# Shaping a nanobody interface on a HigA antitoxin

A leucine in a loop near the target's N-terminus sat at the center of this site, ringed by side chains from the nanobody's CDR1, CDR3 and framework. The target was a HigA-family addiction module antidote protein from Nitrosomonadaceae. All structures here were modelled, and every effect on binding comes from calculation rather than experiment.

Target sequence: MITKDNRRNLISHPGEILKGEFLEPLGISVYALANAIGVPRTRLNDIVLKRRGISADTALRLARFFDMTPNYWLNLQTHYDLVMAETEPENTLAKVLTLKDIKKEAVHA

Starting nanobody: QVQLVESGGGLVQAGDSLRLACAASGITGRILIAGWFRQAPGKEREYIARIGWASGSTYYADSVKGRYTISRDNAKNTAYLQMNSLKPEDTANYYCAAEVIRPAGGDYGFSYYWGQGTQVTVSS

This is the structural model for those sequences.
């Protein structure tokens, strides 16, 4: 039996994927990658340490370096952001009105 | 059809060890994370461990840190939980879980799978 929102404990961060699926198996350091793709080492360090997300600029540069589509990186990032927001313990998403809620009020007004 | 099947549970004495296995079948993408949860009678489910599939990087809840070790065998699509120095309070139904990334029409999708559980009972 799985409780609601267990995904927060299973979600992979894009930086964890960059480190574990790409850098470590290929023997590529963060320093070498930063030099190759033309970004500051601190940007990649923060990504690998899960302190920073992957921007579109970073996704394009990684996609070129690894000969893949930028969608791989952007989908990892978007999924991470959605799960983290959806599972935030104190979010107020349940209070968000729907379009139907607003249209119902407009008709009766 | 994706299935996660736990095995290795049973009845043991306090201080004993057990090794749980979680065999994944029907996977059509890449496992990114494997994890273990447990639920004791009358309690909420507790997240206890995870492993990054490629990196081998691990996390453990404080309640099991130092006593449990999560690992995986990539070739067998199987995750393991080695449980040492078991205590009566470790009695629970143990569930494995996985995050999988898959191709989805020229893009990528994410799926989460859970097993049915295996019972571990530790008598004093």
């Amino acid at each position: 039996m799985i409780t609601k929102d267990n995904r927060r404990n299973l979600i992979s961060h894009p930086g964890e994927i960059l480190k574990g699926e790409f850098l470590e198996p290929l023997g590529i350091s963060v320093y070498a990658l930063a030099n190759a793709i033309g970004v500051p080492r601190t940007r990649l360090n923060d990504i690998v340490l899960k302190r920073r997300g992957i921007s579109a600029d970073t996704a394009l540069r990684l996609a070129r370096f690894f000969d893949m589509t930028p969608n791989y990186w952007l989908n990892l990032q978007t999924h991470y952001d959605l799960v983290m927001a959806e599972t935030e313990p104190e979010n107020t998403l349940a209070k968000v009105l729907t379009l139907k809620d607003i249209k119902k009020e407009a008709v009766h007004a | 059809q994706v299935q996660l099947v736990e095995s290795g549970g049973g009845l043991v004495q306090a201080g004993d060890s057990l090794r749980l296995a979680c065999a994944a079948s029907g996977i059509t993408g890449r496992i990114l994370i494997a994890g273990w949860f447990r639920q004791a009678p009358g309690k909420e489910r507790e997240y206890i461990a995870r492993i990054g599939w490629a990196s081998g990087s691990t996390y453990y809840a404080d309640s099991v840190k130092g006593r449990y070790t999560i690992s995986r065998d990539n070739a067998k699509n199987t995750a393991y939980l080695q449980m040492n120095s078991l205590k009566p309070e470790d009695t629970a139904n143990y569930y494995c879980a996985a995050e999988v990334i898959r191709p989805a029409g020229g893009d990528y999708g994410f799926s989460y799978y859970w097993g049915q559980g295996t019972q571990v009972t530790v008598s004093s």

That leucine was the target's Leu10, flanked by a helix carrying Glu16 and Glu21 and another spanning Asn71 to His79. Numbering runs sequentially along each chain, not by an antibody scheme. Every mutation was made in the nanobody, on the best design so far, called the current lead.

## CDR2 beside the acidic helix

The first design combined Gly52→Phe and Ala54→Gly. Gly52 had only grazed the target's Glu16, while Ala54 rested against its Glu21. The pair was predicted to be beneficial and became the current lead. Phe52 lay across the target's Ser12 and Glu16, and the Gly54 backbone hydrogen-bonded to Glu21, although the nanobody's Arg50 lost its salt bridge to Glu16. The ring may have filled empty space while glycine let the loop approach, but neither mutation can be credited alone.

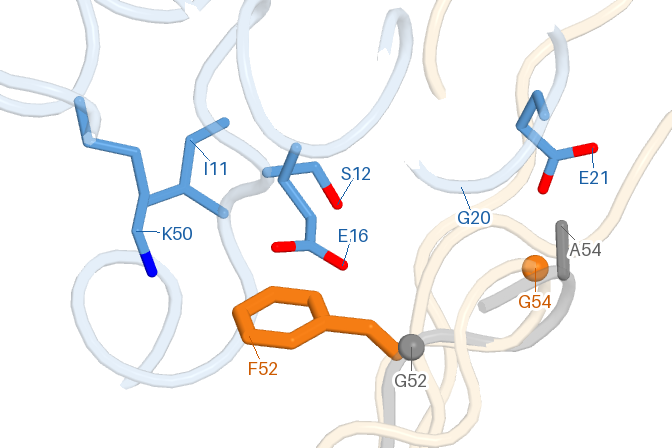
Gly52→Phe and Ala54→Gly near the target's Ser12, Glu16 and Glu21, with old side chains in gray, new ones in orange and target residues in blue. The close-ups each come from a single predicted structure, whose polar contacts are dashed; the description keeps to bonds found in a majority of the models.

## CDR3 along the Asn71–His79 helix

Phe110→Tyr added a hydroxyl to a CDR3 ring that lay against the target's Asn75, Leu76 and His79. The predicted effect was negative. Tyr110 hydrogen-bonded to the Leu76 backbone but left Asn75, and the nanobody's Gly54 lost its bond to Glu21. The new bond perhaps failed to repay the cost of taking a hydroxyl out of water.

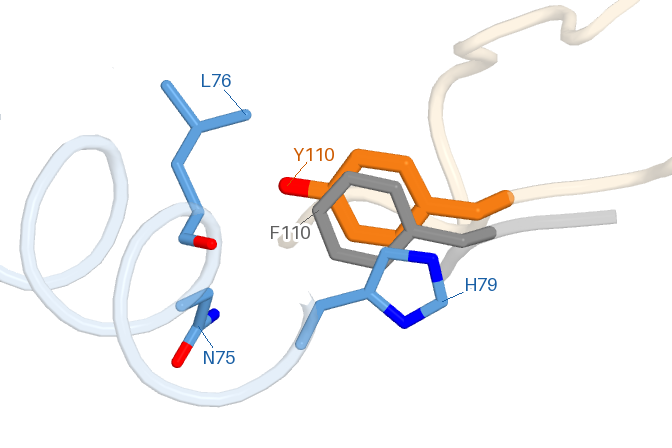
Phe110→Tyr beside the target's Asn75, Leu76 and His79.

Asp107→Asn removed the charge from a CDR3 residue hydrogen-bonded to the target's Asn75. It was predicted to improve binding and joined the current lead. Asn107 hydrogen-bonded to the target's Asn71 while resting on Asn75, and neighboring Gly106 and Tyr108 also gained contact with Asn71. An amide both donates and accepts hydrogen bonds and is easier to bury than a carboxylate, which probably suited these neutral partners.

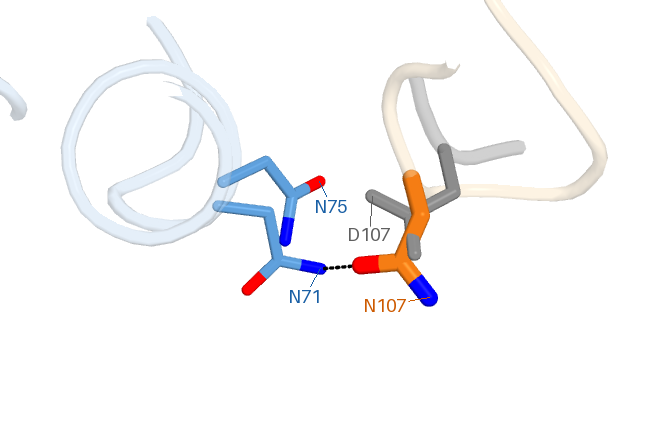
Asp107→Asn with the target's Asn71 and Asn75.

Glu99→His and Phe110→Gln came together, both in CDR3. Glu99 had touched the target's Ile11 and hydrogen-bonded to His79, and Phe110 covered Asn75, Leu76 and His79. This design was predicted to be strongly deleterious. His99 bonded to the target's Leu10 backbone and Gln110 to the Asn75 backbone and His79, but the nanobody's Ile101 came away from Tyr72. Poorer nonpolar packing may have outweighed the new bonds, though the blame cannot be divided.

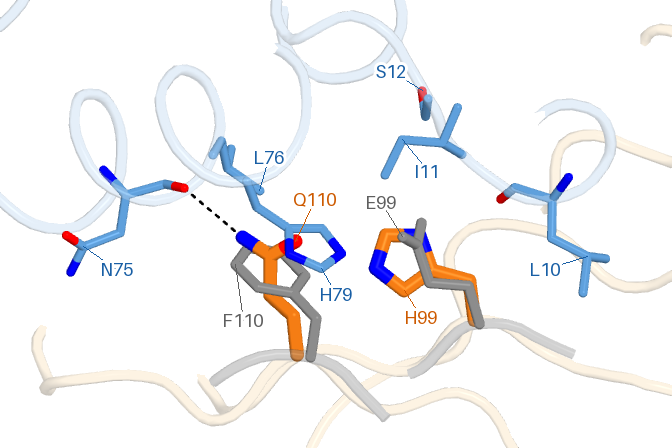
Glu99→His and Phe110→Gln among the target's Leu10, Ile11, Asn75, Leu76 and His79.

Phe110→Lys put a positive charge in place of the ring on the target's Asn75, Leu76 and His79. It was predicted to impair binding severely. No reliable bound arrangement emerged, so new contacts could not be read. A charge plausibly fits badly against leucine with no acidic partner.

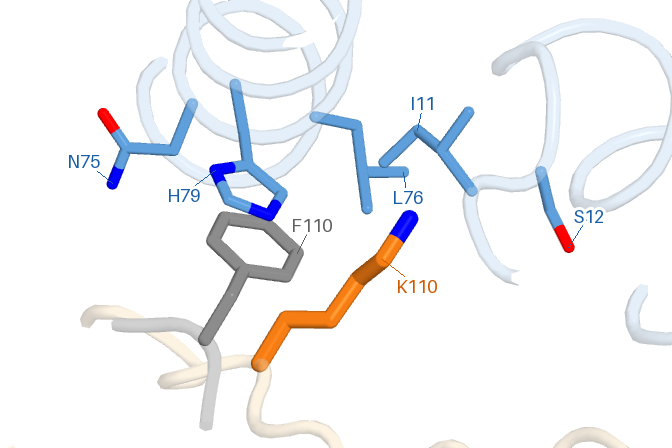
Phe110→Lys near the target's Asn75, Leu76 and His79.

Ile101→Val trimmed one carbon from a CDR3 side chain nestled against the target's Tyr72 and Leu76. The predicted effect was strongly negative. Val101 kept no lasting contact with the target, suggesting that isoleucine's extra reach was needed. Even a conservative mutation can undo hydrophobic packing.

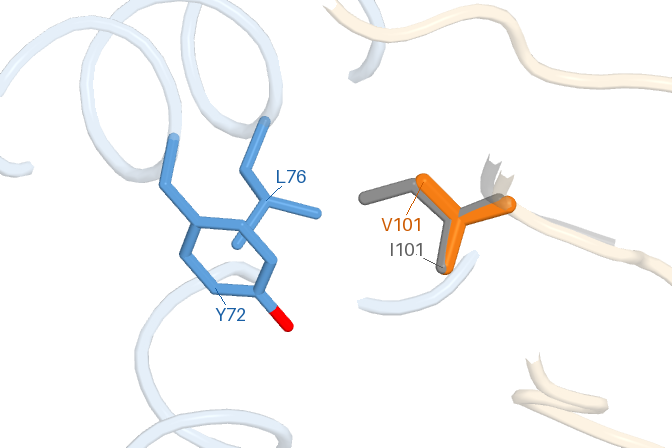
Ile101→Val facing the target's Tyr72 and Leu76.

## CDR1 and CDR2 around the glutamates

Gly54→Ser added a side chain where the CDR2 backbone hydrogen-bonded to the target's Glu21. It was predicted to be very harmful. Ser54 still bonded to Glu21, but the nanobody's Arg30, Phe37 and Phe52 lost packing against Glu21, Leu10 and Ser12, respectively. Even a small side chain may have shifted this closely fitted loop.

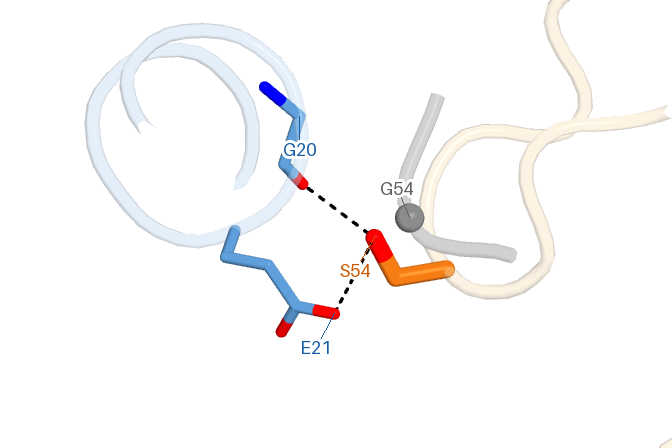
Gly54→Ser next to the target's Gly20 and Glu21.

In CDR1, Arg30 lay along the target's Glu21 and formed a salt bridge with it. Arg30→Val was predicted to impair binding greatly. Val30 hardly reached the glutamate, so the likely cause was the loss of both length and complementary charge.

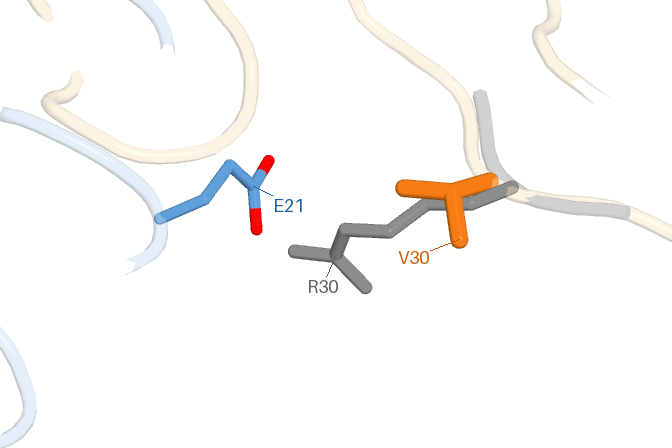
Arg30→Val opposite the target's Glu21.

Ser57→Arg lengthened a CDR2 residue that had no consistent target contact. The mutation was predicted to be helpful and was carried into the current lead. Arg57 formed salt bridges with the target's Glu16 and Glu24 and leaned on Lys19, despite their like charges. Farther away, the nanobody's Ile33 gained packing on Ile11 and Ser12, and its Glu44 on Thr3. Either the charge pairing or this wider settling could have contributed.

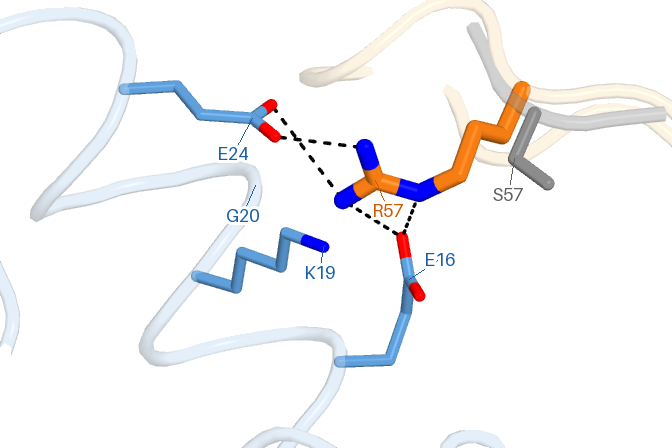
Ser57→Arg among the target's Glu16, Lys19 and Glu24.

## The central loop and its flanking helices

Asn107→Gln was paired with Phe110→Asp. Asn107 had engaged the target's Asn71 and Asn75, and Phe110 the adjoining surface out to His79. Together they were predicted to be highly deleterious. The model could not place the nanobody with confidence. A carboxylate against the target's Leu76 was a plausible cause, but the longer amide may also have interfered.

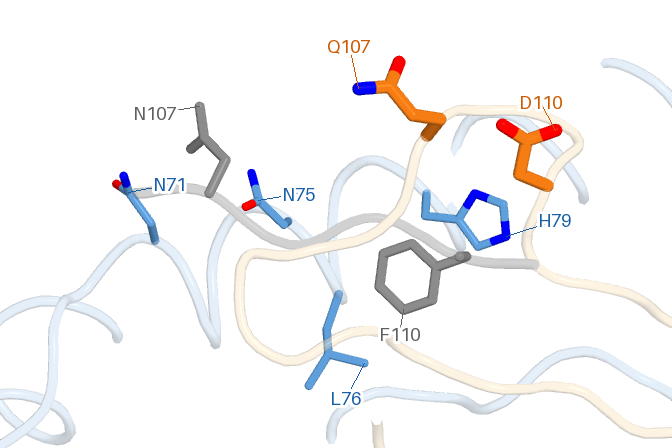
Asn107→Gln and Phe110→Asp, laid onto the earlier design's pose, by the target's Asn71, Asn75, Leu76 and His79.

Arg50→Leu altered a CDR2 residue that both hydrogen-bonded to and rested on the target's Asn9. The predicted effect was negative. Leu50 only brushed Asn9, and the backbone of the nanobody's Arg45 lost its bond to Asn6. A shorter side chain with no hydrogen-bond donor was presumably a poor partner for asparagine.

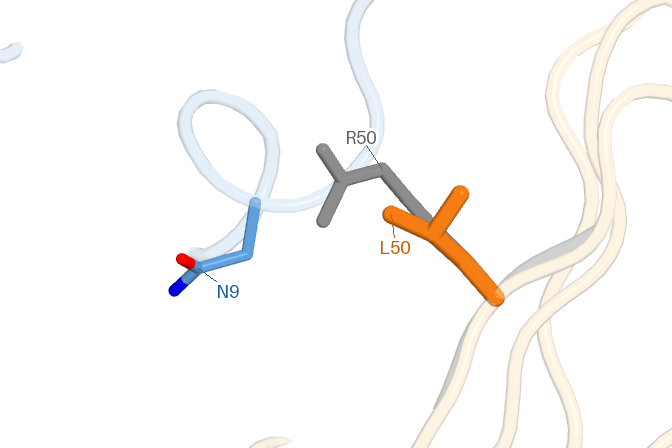
Arg50→Leu beside the target's Asn9.

Arg57→Thr replaced the side chain that bridged the target's Glu16 and Glu24 and touched Lys19. It was predicted to be neutral, and the current lead kept arginine. Thr57 scarcely met Glu16, but the nanobody's Tyr59 gained hydrogen bonds to the target's Glu16 and Lys50. Those bonds, and relief from repulsion by Lys19, may have compensated. The salt bridges thus appeared dispensable, and did not by themselves explain arginine's earlier advantage over serine.

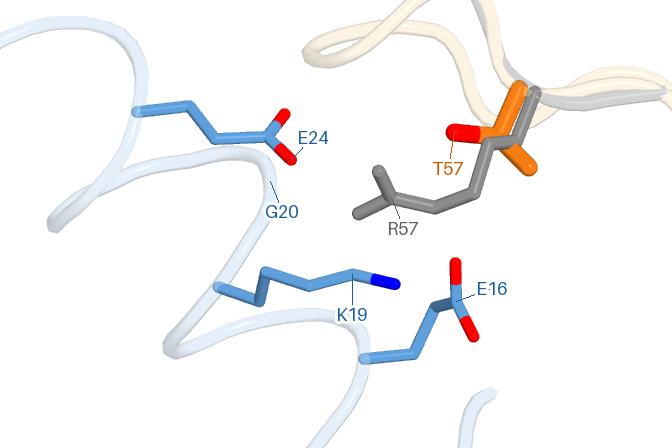
Arg57→Thr near the target's Glu16, Lys19 and Glu24.

Ile33→Gly removed a CDR1 side chain that sat against the target's Leu10, Ile11 and Ser12. This was predicted to be harmful. Gly33 made no stable contact, and the nanobody's Arg45 and Arg50 lost hydrogen bonds to Asn6 and Asn9. The mutation probably left a gap beside the central loop.

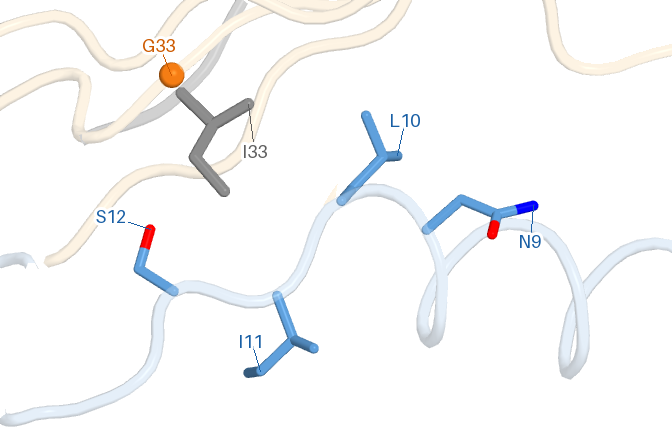
Ile33→Gly along the target's Asn9, Leu10, Ile11 and Ser12.

Phe110→Ile exchanged the ring on the target's Asn75, Leu76 and His79 for a branched aliphatic group. It was predicted to be harmless but no improvement, so phenylalanine stayed. Ile110 still packed against Leu76 and His79, while the nanobody's Asn107 gained a hydrogen bond to Asn75. Set beside the polar and charged replacements, this suggested that nonpolar bulk mattered more than aromaticity.

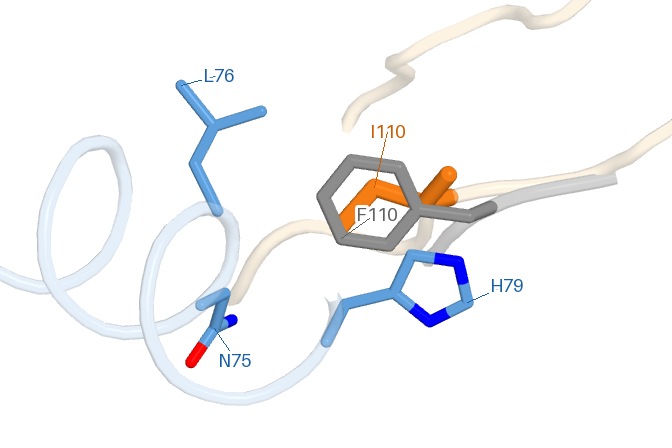
Phe110→Ile against the target's Asn75, Leu76 and His79.

In the current lead, Glu99 touched the target's Ile11 and hydrogen-bonded to the backbone and side chain of Ser12. Glu99→Tyr was predicted to be strongly deleterious. Tyr99 reached the target's Leu10, Ile11, Leu76 and His79, hydrogen-bonding to the last, but the Ser12 bonds vanished and the nanobody's Arg30 and Ile33 lost some packing. Despite its broad contact, the ring may have crowded a space better suited to a slender, flexible glutamate.

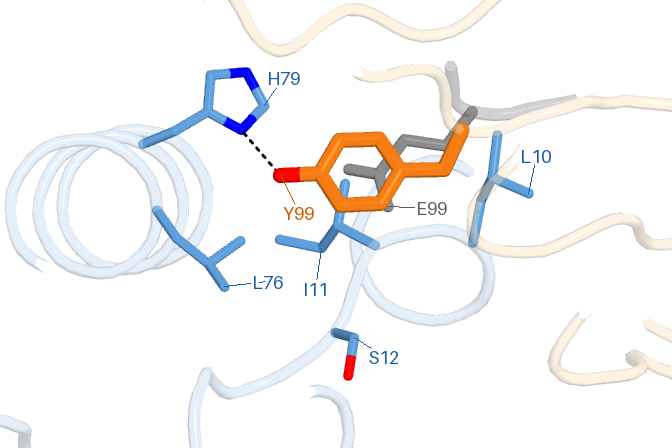
Glu99→Tyr amid the target's Leu10, Ile11, Ser12, Leu76 and His79.

Leu32→Asn put a polar group of similar size where CDR1 packed against the target's Ile17. Its predicted effect was sharply negative. The complex had no dependable modelled structure, so the reason remained uncertain, but an amide is a poor substitute in a contact between hydrocarbons.

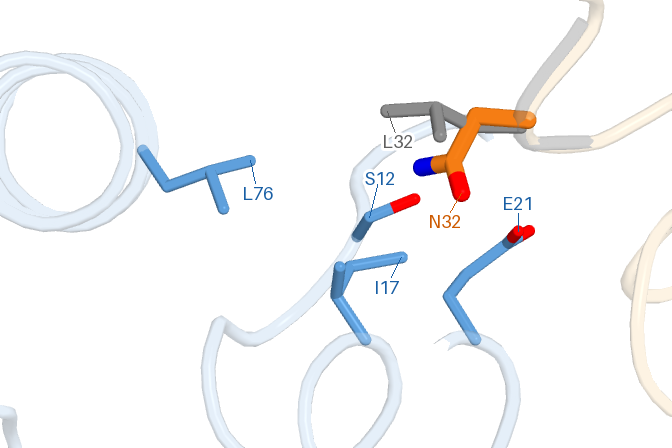
Leu32→Asn, laid onto the earlier design's pose, near the target's Ser12, Ile17, Glu21 and Leu76.

## The assembled interface

The best design overall carried Gly52→Phe, Ala54→Gly, Asp107→Asn and Ser57→Arg. It was predicted to bind far better than the starting nanobody, with a confidently modelled interface.

Final nanobody: QVQLVESGGGLVQAGDSLRLACAASGITGRILIAGWFRQAPGKEREYIARIFWGSGRTYYADSVKGRYTISRDNAKNTAYLQMNSLKPEDTANYYCAAEVIRPAGGNYGFSYYWGQGTQVTVSS

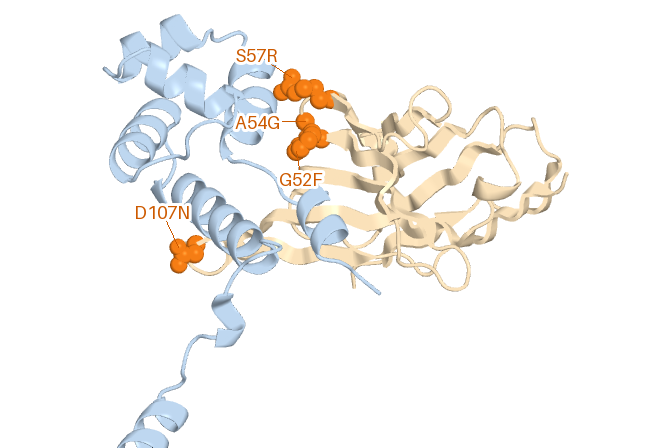
The final complex, with the target in pale blue, the nanobody in pale orange and side chains that differ from the start as orange spheres.

## What the target wants from a binder

The predictions favor well-fitted nonpolar side chains at the core: the nanobody's Leu32 on the target's Ile17, Ile33 on Leu10 and Ile11, Ile101 on Tyr72 and Leu76, and phenylalanine or isoleucine at 110 on Leu76 and His79. The framework's Phe37 and Trp114 also enclosed Leu10 but were never mutated.

Around that core, they favor matched polar partners: the nanobody's Arg30 for the target's Glu21, Arg50 for Asn9, Glu99 by Ile11 and Ser12, and neutral Asn107 for Asn71 and Asn75. In CDR2 they favor Phe52 together with Gly54, while position 57 accepted arginine or threonine about equally.

They argue against shortening the nanobody's residues 30, 33, 50 or 101, placing polar or charged groups at 32 or 110, and putting serine at 54 or tyrosine at 99. A new hydrogen bond was no guarantee of better predicted binding, especially when existing packing was lost with it.